# Binder variants against a Clostridium hemerythrin-like protein

The site on this hemerythrin-like domain-containing protein from Clostridium posed a problem of mixed chemistry. Its helices exposed an isoleucine and a phenylalanine among lysines, serines and asparagines, so a binder had to cover nonpolar surface while accommodating charged and polar neighbours.

Target sequence: MNIDNLMREHKGIFEEINYINESINNKKFESDLLDITTHINKLAGKLKIHLSSEDKFLYPNLLNGDDNKLKNLANSYINEMGGISDTFTNYKNKFNTKSKIMSEGNEVFISETKKILVAIEKRISKEESELYKLIG

Starting minibinder, 71 residues: MKLTKEEKKRLIKAEILREAEQNMEAIKEDFADYVNLMEENGEASEESIKKAAREFFGFAIDDLIKQLKEV

Binding was never measured; all structures and effects described here came from a structure prediction model. Each mutant was compared with its parent, the best design up to that point.

## Asp33Glu

This mutant ranked worse than the starting design. In the binder's first helix, Asp33 had lain against target Asn5 and formed a salt bridge with target Arg8, close to the like charge of target Glu9. With glutamate, no reliable binding pose emerged. The extra methylene may have shifted the carboxylate to a poorer position between attraction and repulsion.

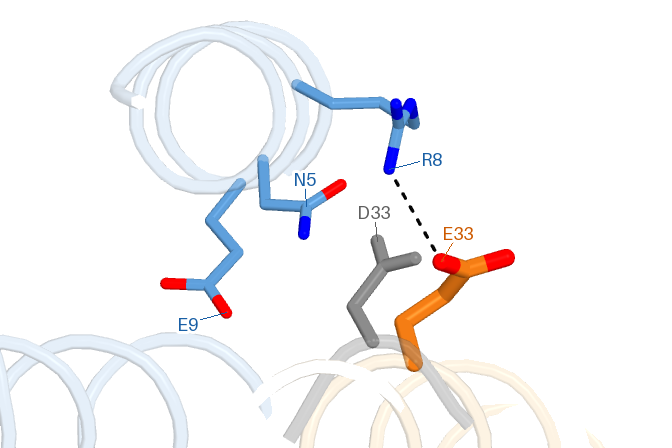
Asp33Glu, with the old side chain in gray, the new one in orange and target Asn5, Arg8 and Glu9 in blue. Each close-up shows one of several predicted models, with close polar atoms joined by dashes; a bond that most other predictions lack is treated as absent in the text.

## Asn23Asp

The change was predicted to be deleterious. Binder Asn23, in the first helix, had only grazed target Asn41, yet the mutant could not be placed with confidence. So faint a contact did not explain the result, although a charge at a partly covered position can be costly to strip of water.

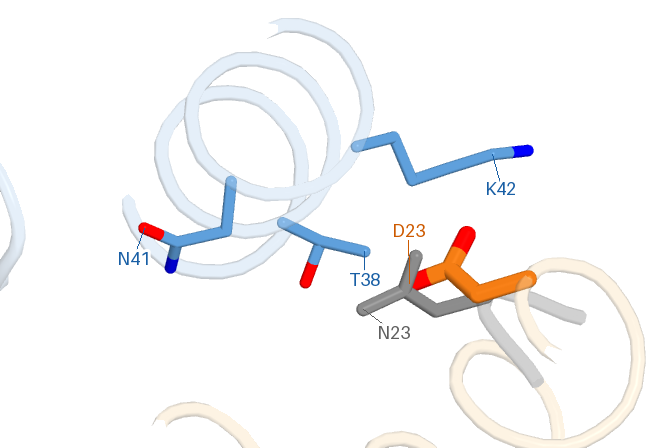
Asn23Asp beside target Thr38, Asn41 and Lys42.

## Met38Phe

Phenylalanine here made a poorer predicted binder. Met38, late in the binder's first helix, had rested on target Phe57, and the mutant's placement was uncertain. A flexible methionine can adapt to an aromatic neighbour, whereas a rigid ring may not have fitted the same space.

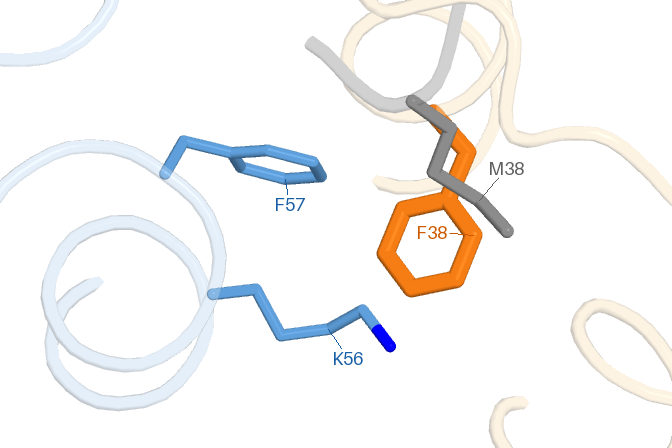
Met38Phe with target Lys56 and Phe57.

## Phe56Tyr

The mutant was predicted to bind worse. From the binder's second helix, Phe56 had covered target Lys48, Ile49 and Ser52. Tyrosine added only a hydroxyl but left no dependable pose, suggesting that the polar group lacked room or a hydrogen-bond partner.

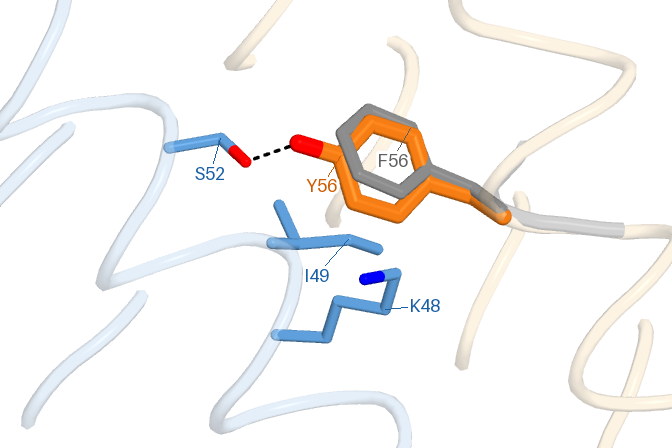
Phe56Tyr with target Lys48, Ile49 and Ser52.

## Phe31Arg + Asn41Glu + Asp63Glu

Together these changes ranked worse. In the parent, Phe31 had brushed target Ile49, binder Asn41 had leaned on target Phe57 and hydrogen-bonded to target Asn61, and Asp63 had paired with target Lys92. The mutant had no trustworthy pose. New charges near nonpolar surface were a plausible cause, but no change was isolated.

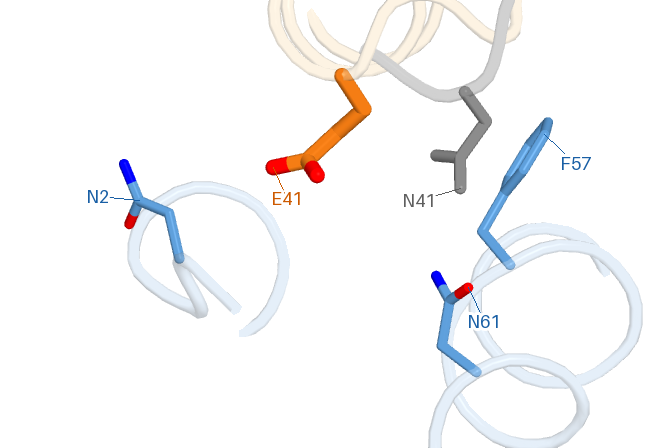
Asn41Glu, overlaid on the parent's pose, with target Asn2, Phe57 and Asn61.

## Asp30Val

Valine was predicted to be deleterious. Asp30, in the binder's first helix, had formed a salt bridge with target Lys46 while touching target Ile49. Valine could offer nonpolar contact but no charge pairing, which may be why the complex became uncertain.

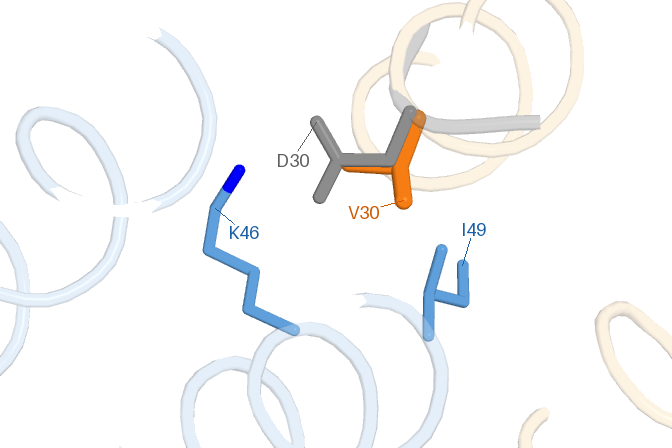
Asp30Val, overlaid on the parent's pose, with target Lys46 and Ile49.

## Glu55Ile

This mutant was a poorer predicted binder. Glu55, in the binder's second helix, had made only marginal contact with target Lys48, Ser52 and Lys56, and isoleucine gave no reliable pose. Direct contacts explained little, though longer-range attraction to the lysines may have been lost.

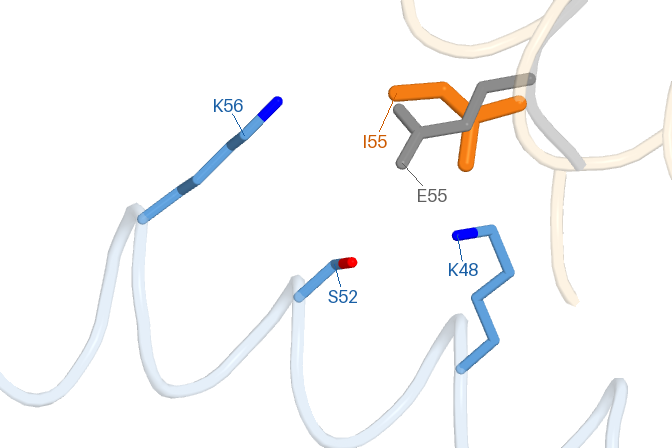
Glu55Ile, set on the parent's pose, with target Lys48, Ser52 and Lys56.

## Asp30Glu

The longer acid ranked worse. It kept the charge with which binder Asp30 had engaged target Lys46, yet the binder could not be confidently positioned. Together with the valine result, this suggested that the spot beside target Ile49 favored both negative charge and a short reach.

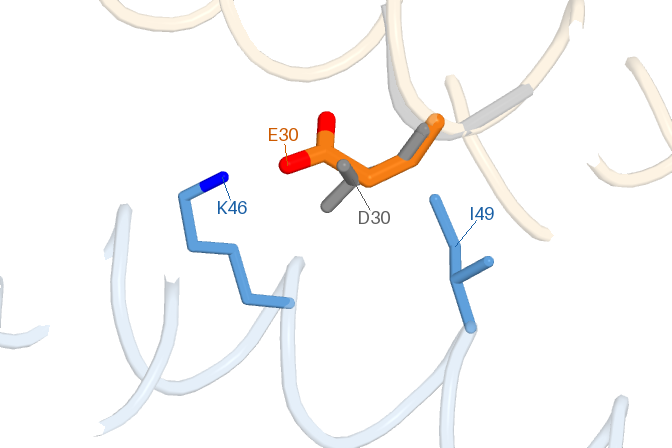
Asp30Glu, set on the parent's pose, with target Lys46 and Ile49.

## Gln22Ala

This mutant ranked far better and became the parent. In the binder's first helix, Gln22 had barely reached target Lys42, whereas alanine sat against target Thr38. Binder Glu19 gained a hydrogen bond to the backbone of target Thr38, and binder Gln67 gained one to target Asn96, while binder Tyr34 lost its packing against target Ile49. Replacing a long, flexible side chain with a small, helix-favoring one probably let this stretch settle against the target.

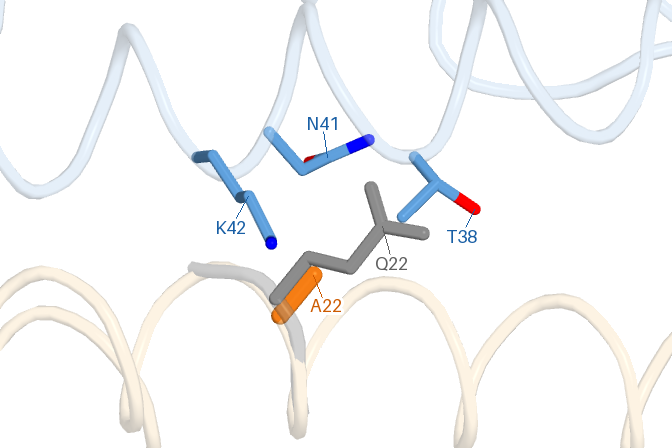
Gln22Ala, with the old binder overlaid on the new pose, near target Thr38, Asn41 and Lys42.

## Arg18Asp

The charge reversal was predicted to be strongly deleterious. Arg18, in the binder's first helix, had skimmed target Leu34 and Thr38. Aspartate made no consistent contact, and binder Glu15 came away from target Leu34 and Thr97. These losses need not explain so large an effect; another acid beside binder Glu15 and Glu19 may have been electrostatically unfavorable.

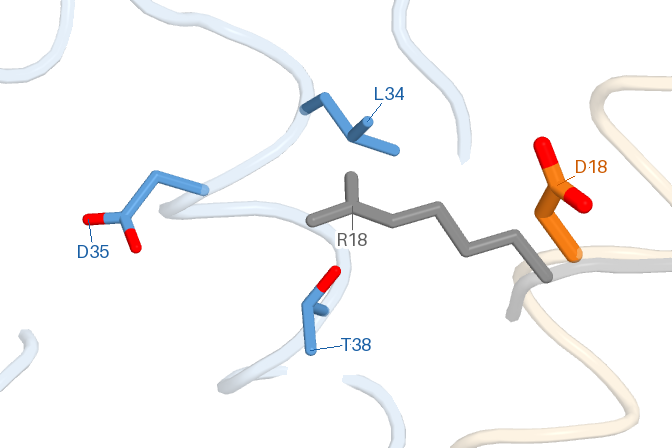
Arg18Asp with target Leu34, Asp35 and Thr38.

## Glu40Leu

With leucine, the design was predicted to bind worse. Near the end of the binder's first helix, Glu40 had hydrogen-bonded to target Asn2, while leucine merely grazed target Asn5. A polar interaction appeared to have been traded for very little nonpolar burial.

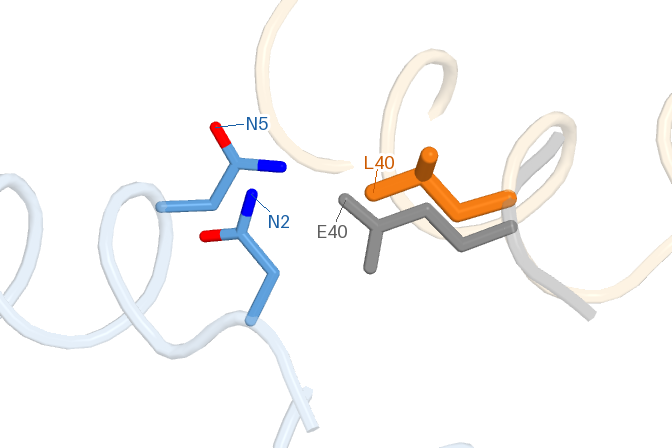
Glu40Leu with target Asn2 and Asn5.

## Glu40Met + Phe56Arg + Phe59Ile

The combination ranked far worse and yielded no credible pose. It removed binder Glu40's hydrogen bond to target Asn2, the Phe56 ring from target Lys48, Ile49 and Ser52, and the Phe59 ring from target Lys48. Arginine near target lysines may have added repulsion, but the contributions could not be separated.

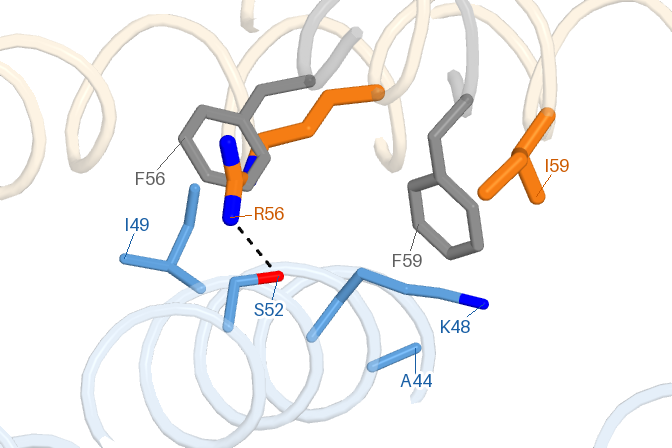
Phe56Arg and Phe59Ile with target Ala44, Lys48, Ile49 and Ser52.

## Glu15Trp + Phe31Glu + Asn36Lys

These changes produced a far poorer predicted binder, with no secure placement. Binder Glu15 had rested on target Leu34 and Thr97, Phe31 had lightly touched target Ile49, and Asn36 had just reached target Asn5 and Arg8. Tryptophan's bulk, an acid near the isoleucine or a lysine near the arginine could each have contributed.

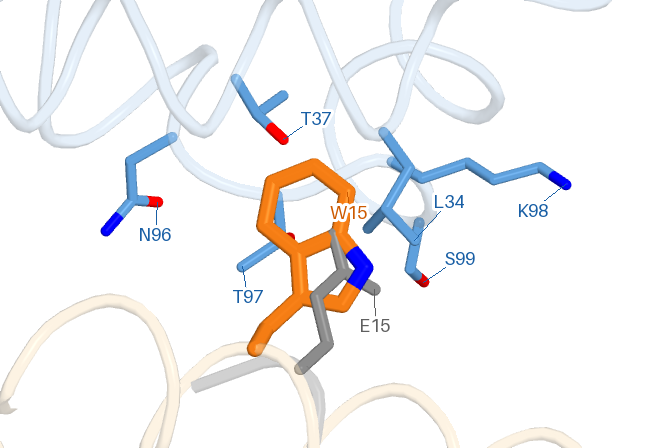
Glu15Trp, overlaid on the parent's pose, with target Leu34, Thr37, Asn96 and Thr97.

## Tyr34Phe + Phe59Ile + Glu70Val

This mutant was predicted to bind far worse. Binder Phe34 kept tyrosine's contacts with target Ser52, Ser53 and Phe57 and added target Ile49 and Lys56. However, binder Ile59 scarcely reached target Lys48, and Val70 gave up a salt bridge to target Lys100. Binder Glu19 also lost its packing against target Thr37 and its hydrogen bonds to target Thr38 and Asn41. Extra packing at one position apparently did not offset the losses elsewhere.

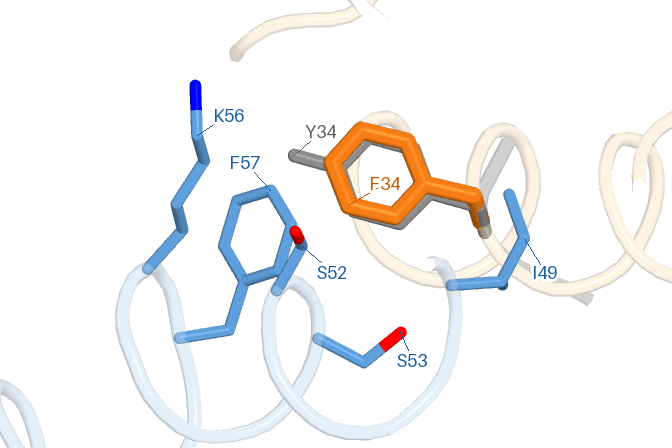
Tyr34Phe with target Ile49, Ser52, Ser53, Lys56 and Phe57.

## Arg18Lys + Glu29Pro + Phe31Leu

The set was predicted to be beneficial and was carried forward with Gln22Ala. In the binder's first helix, neither Lys18 nor Pro29 held a stable target contact, so Glu29's salt bridge to target Lys46 disappeared. Leu31, like the phenylalanine, only brushed target Ile49.

Elsewhere, target Lys46 gained a hydrogen bond to the backbone of binder Ala26 and packing from binder Asp30. Binder Glu19 exchanged a hydrogen bond to target Thr37 for one to Thr38, and binder Glu15 left target Leu34 and Thr97. Proline can bend a helix and free a nearby backbone carbonyl, which might explain the rearrangement, but no single change could be credited.

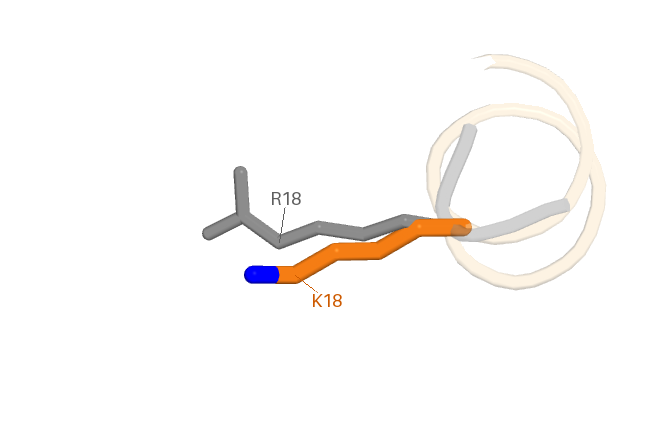
Arg18Lys, with the old binder overlaid on the new pose and no target residue near enough to draw.

## Phe59Glu

Glutamate ranked worse than the new parent. In the binder's second helix, Phe59 had spread across target Ala44, Gly45 and Lys48. Glutamate retained only the lysine, adding a salt bridge to it. Binder Glu15 and Glu19 also gained contact with target Leu34, and binder Asn23 with target Lys42. Covering the small alanine and glycine with a ring was seemingly worth more than these gains.

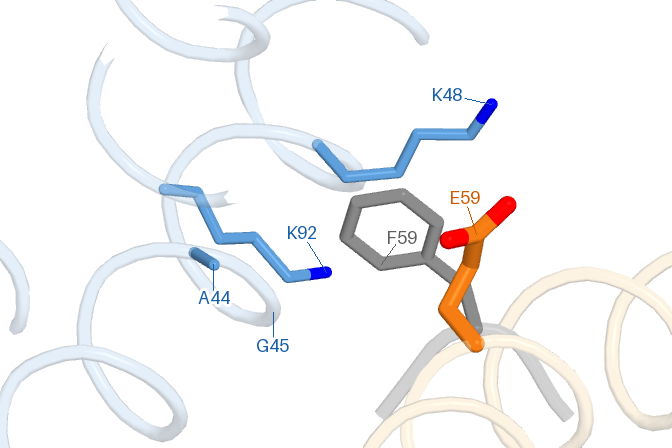
Phe59Glu with target Ala44, Gly45, Lys48 and Lys92.

## Ala26Glu + Leu31Glu + Leu37Phe

These changes were predicted to be strongly deleterious, leaving the pose uncertain. Binder Ala26 had nestled against target Lys42, with its backbone bonded to target Lys46. Binder Leu31 had grazed target Ile49, and Leu37 had contacted target Asn5, Ser53 and Phe57. Crowding at binder positions 26 and 37, or charge at 31, could have been responsible.

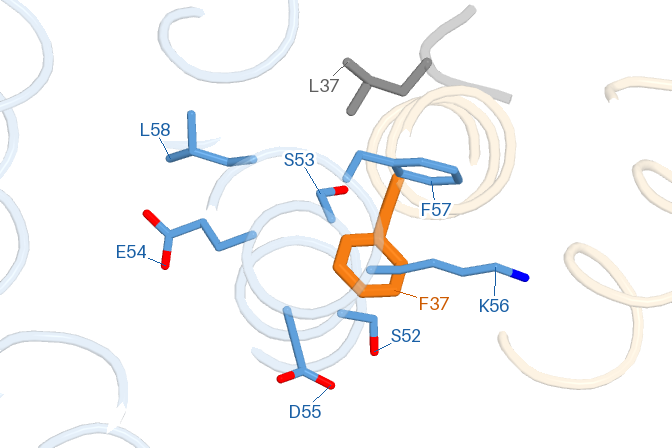
Leu37Phe, set on the parent's pose, with target residues Ser52 through Leu58.

## Glu40Gln + Glu43Tyr + Phe56Gln

The result was a far poorer predicted binder that could not be reliably placed. Binder Glu40 had hydrogen-bonded to target Asn5, Glu43 in the binder's loop had paired with target Lys56, and Phe56 had covered target Lys48, Ile49 and Ser52. Losing the ring or the salt bridge plausibly mattered, though neither loss was tested alone.

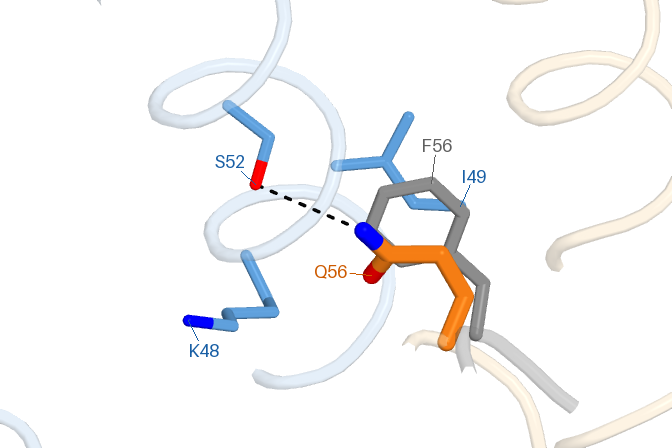
Phe56Gln with target Lys48, Ile49 and Ser52.

## Arg18Lys + Gln22Ala + Glu29Pro + Phe31Leu

The best design carried these four changes, ranked far better than the start and had a confidently predicted interface.

Final sequence: MKLTKEEKKRLIKAEILKEAEANMEAIKPDLADYVNLMEENGEASEESIKKAAREFFGFAIDDLIKQLKEV

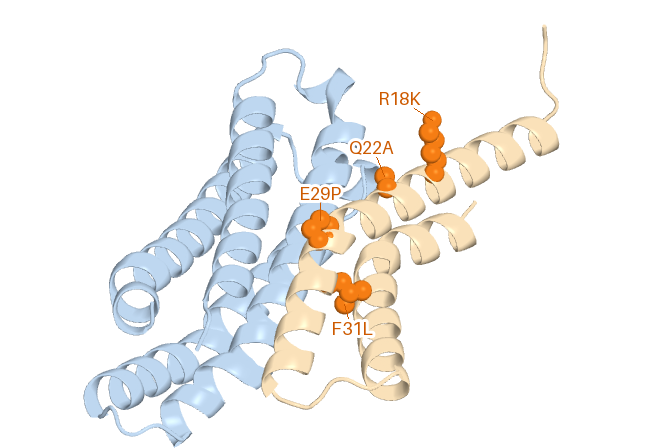
The final complex, with the target in pale blue, the binder in pale orange and side chains that differ from the start as orange spheres.

## What the predictions favored

The predictions favored nonpolar cover over the target surface from Ala44 to Phe57, supplied by binder Ile27, Tyr34, Leu37, Met38, Phe56 and Phe59. Methionine was preferred to phenylalanine at 38, and phenylalanine to tyrosine at 56 and to glutamate at 59.

Around this core, binder Asp30, Asp33, Glu43 and Asp63 paired with target Lys46, Arg8, Lys56 and Lys92, respectively, with the shorter acid preferred at 30 and 33. Binder Glu19, Asn36, Glu40 and Asn41 supplied hydrogen bonds. Small residues suited the stretch facing target Thr38 and Lys42, where Ala22 gave the clearest predicted gain and Ala26 sat close to the target.

The binder changes to avoid were aspartate at 18 or 23 and nonpolar replacements for the acids at 30, 40 and 55. Charge at 31 also appeared unfavorable, although it was only tested alongside other changes.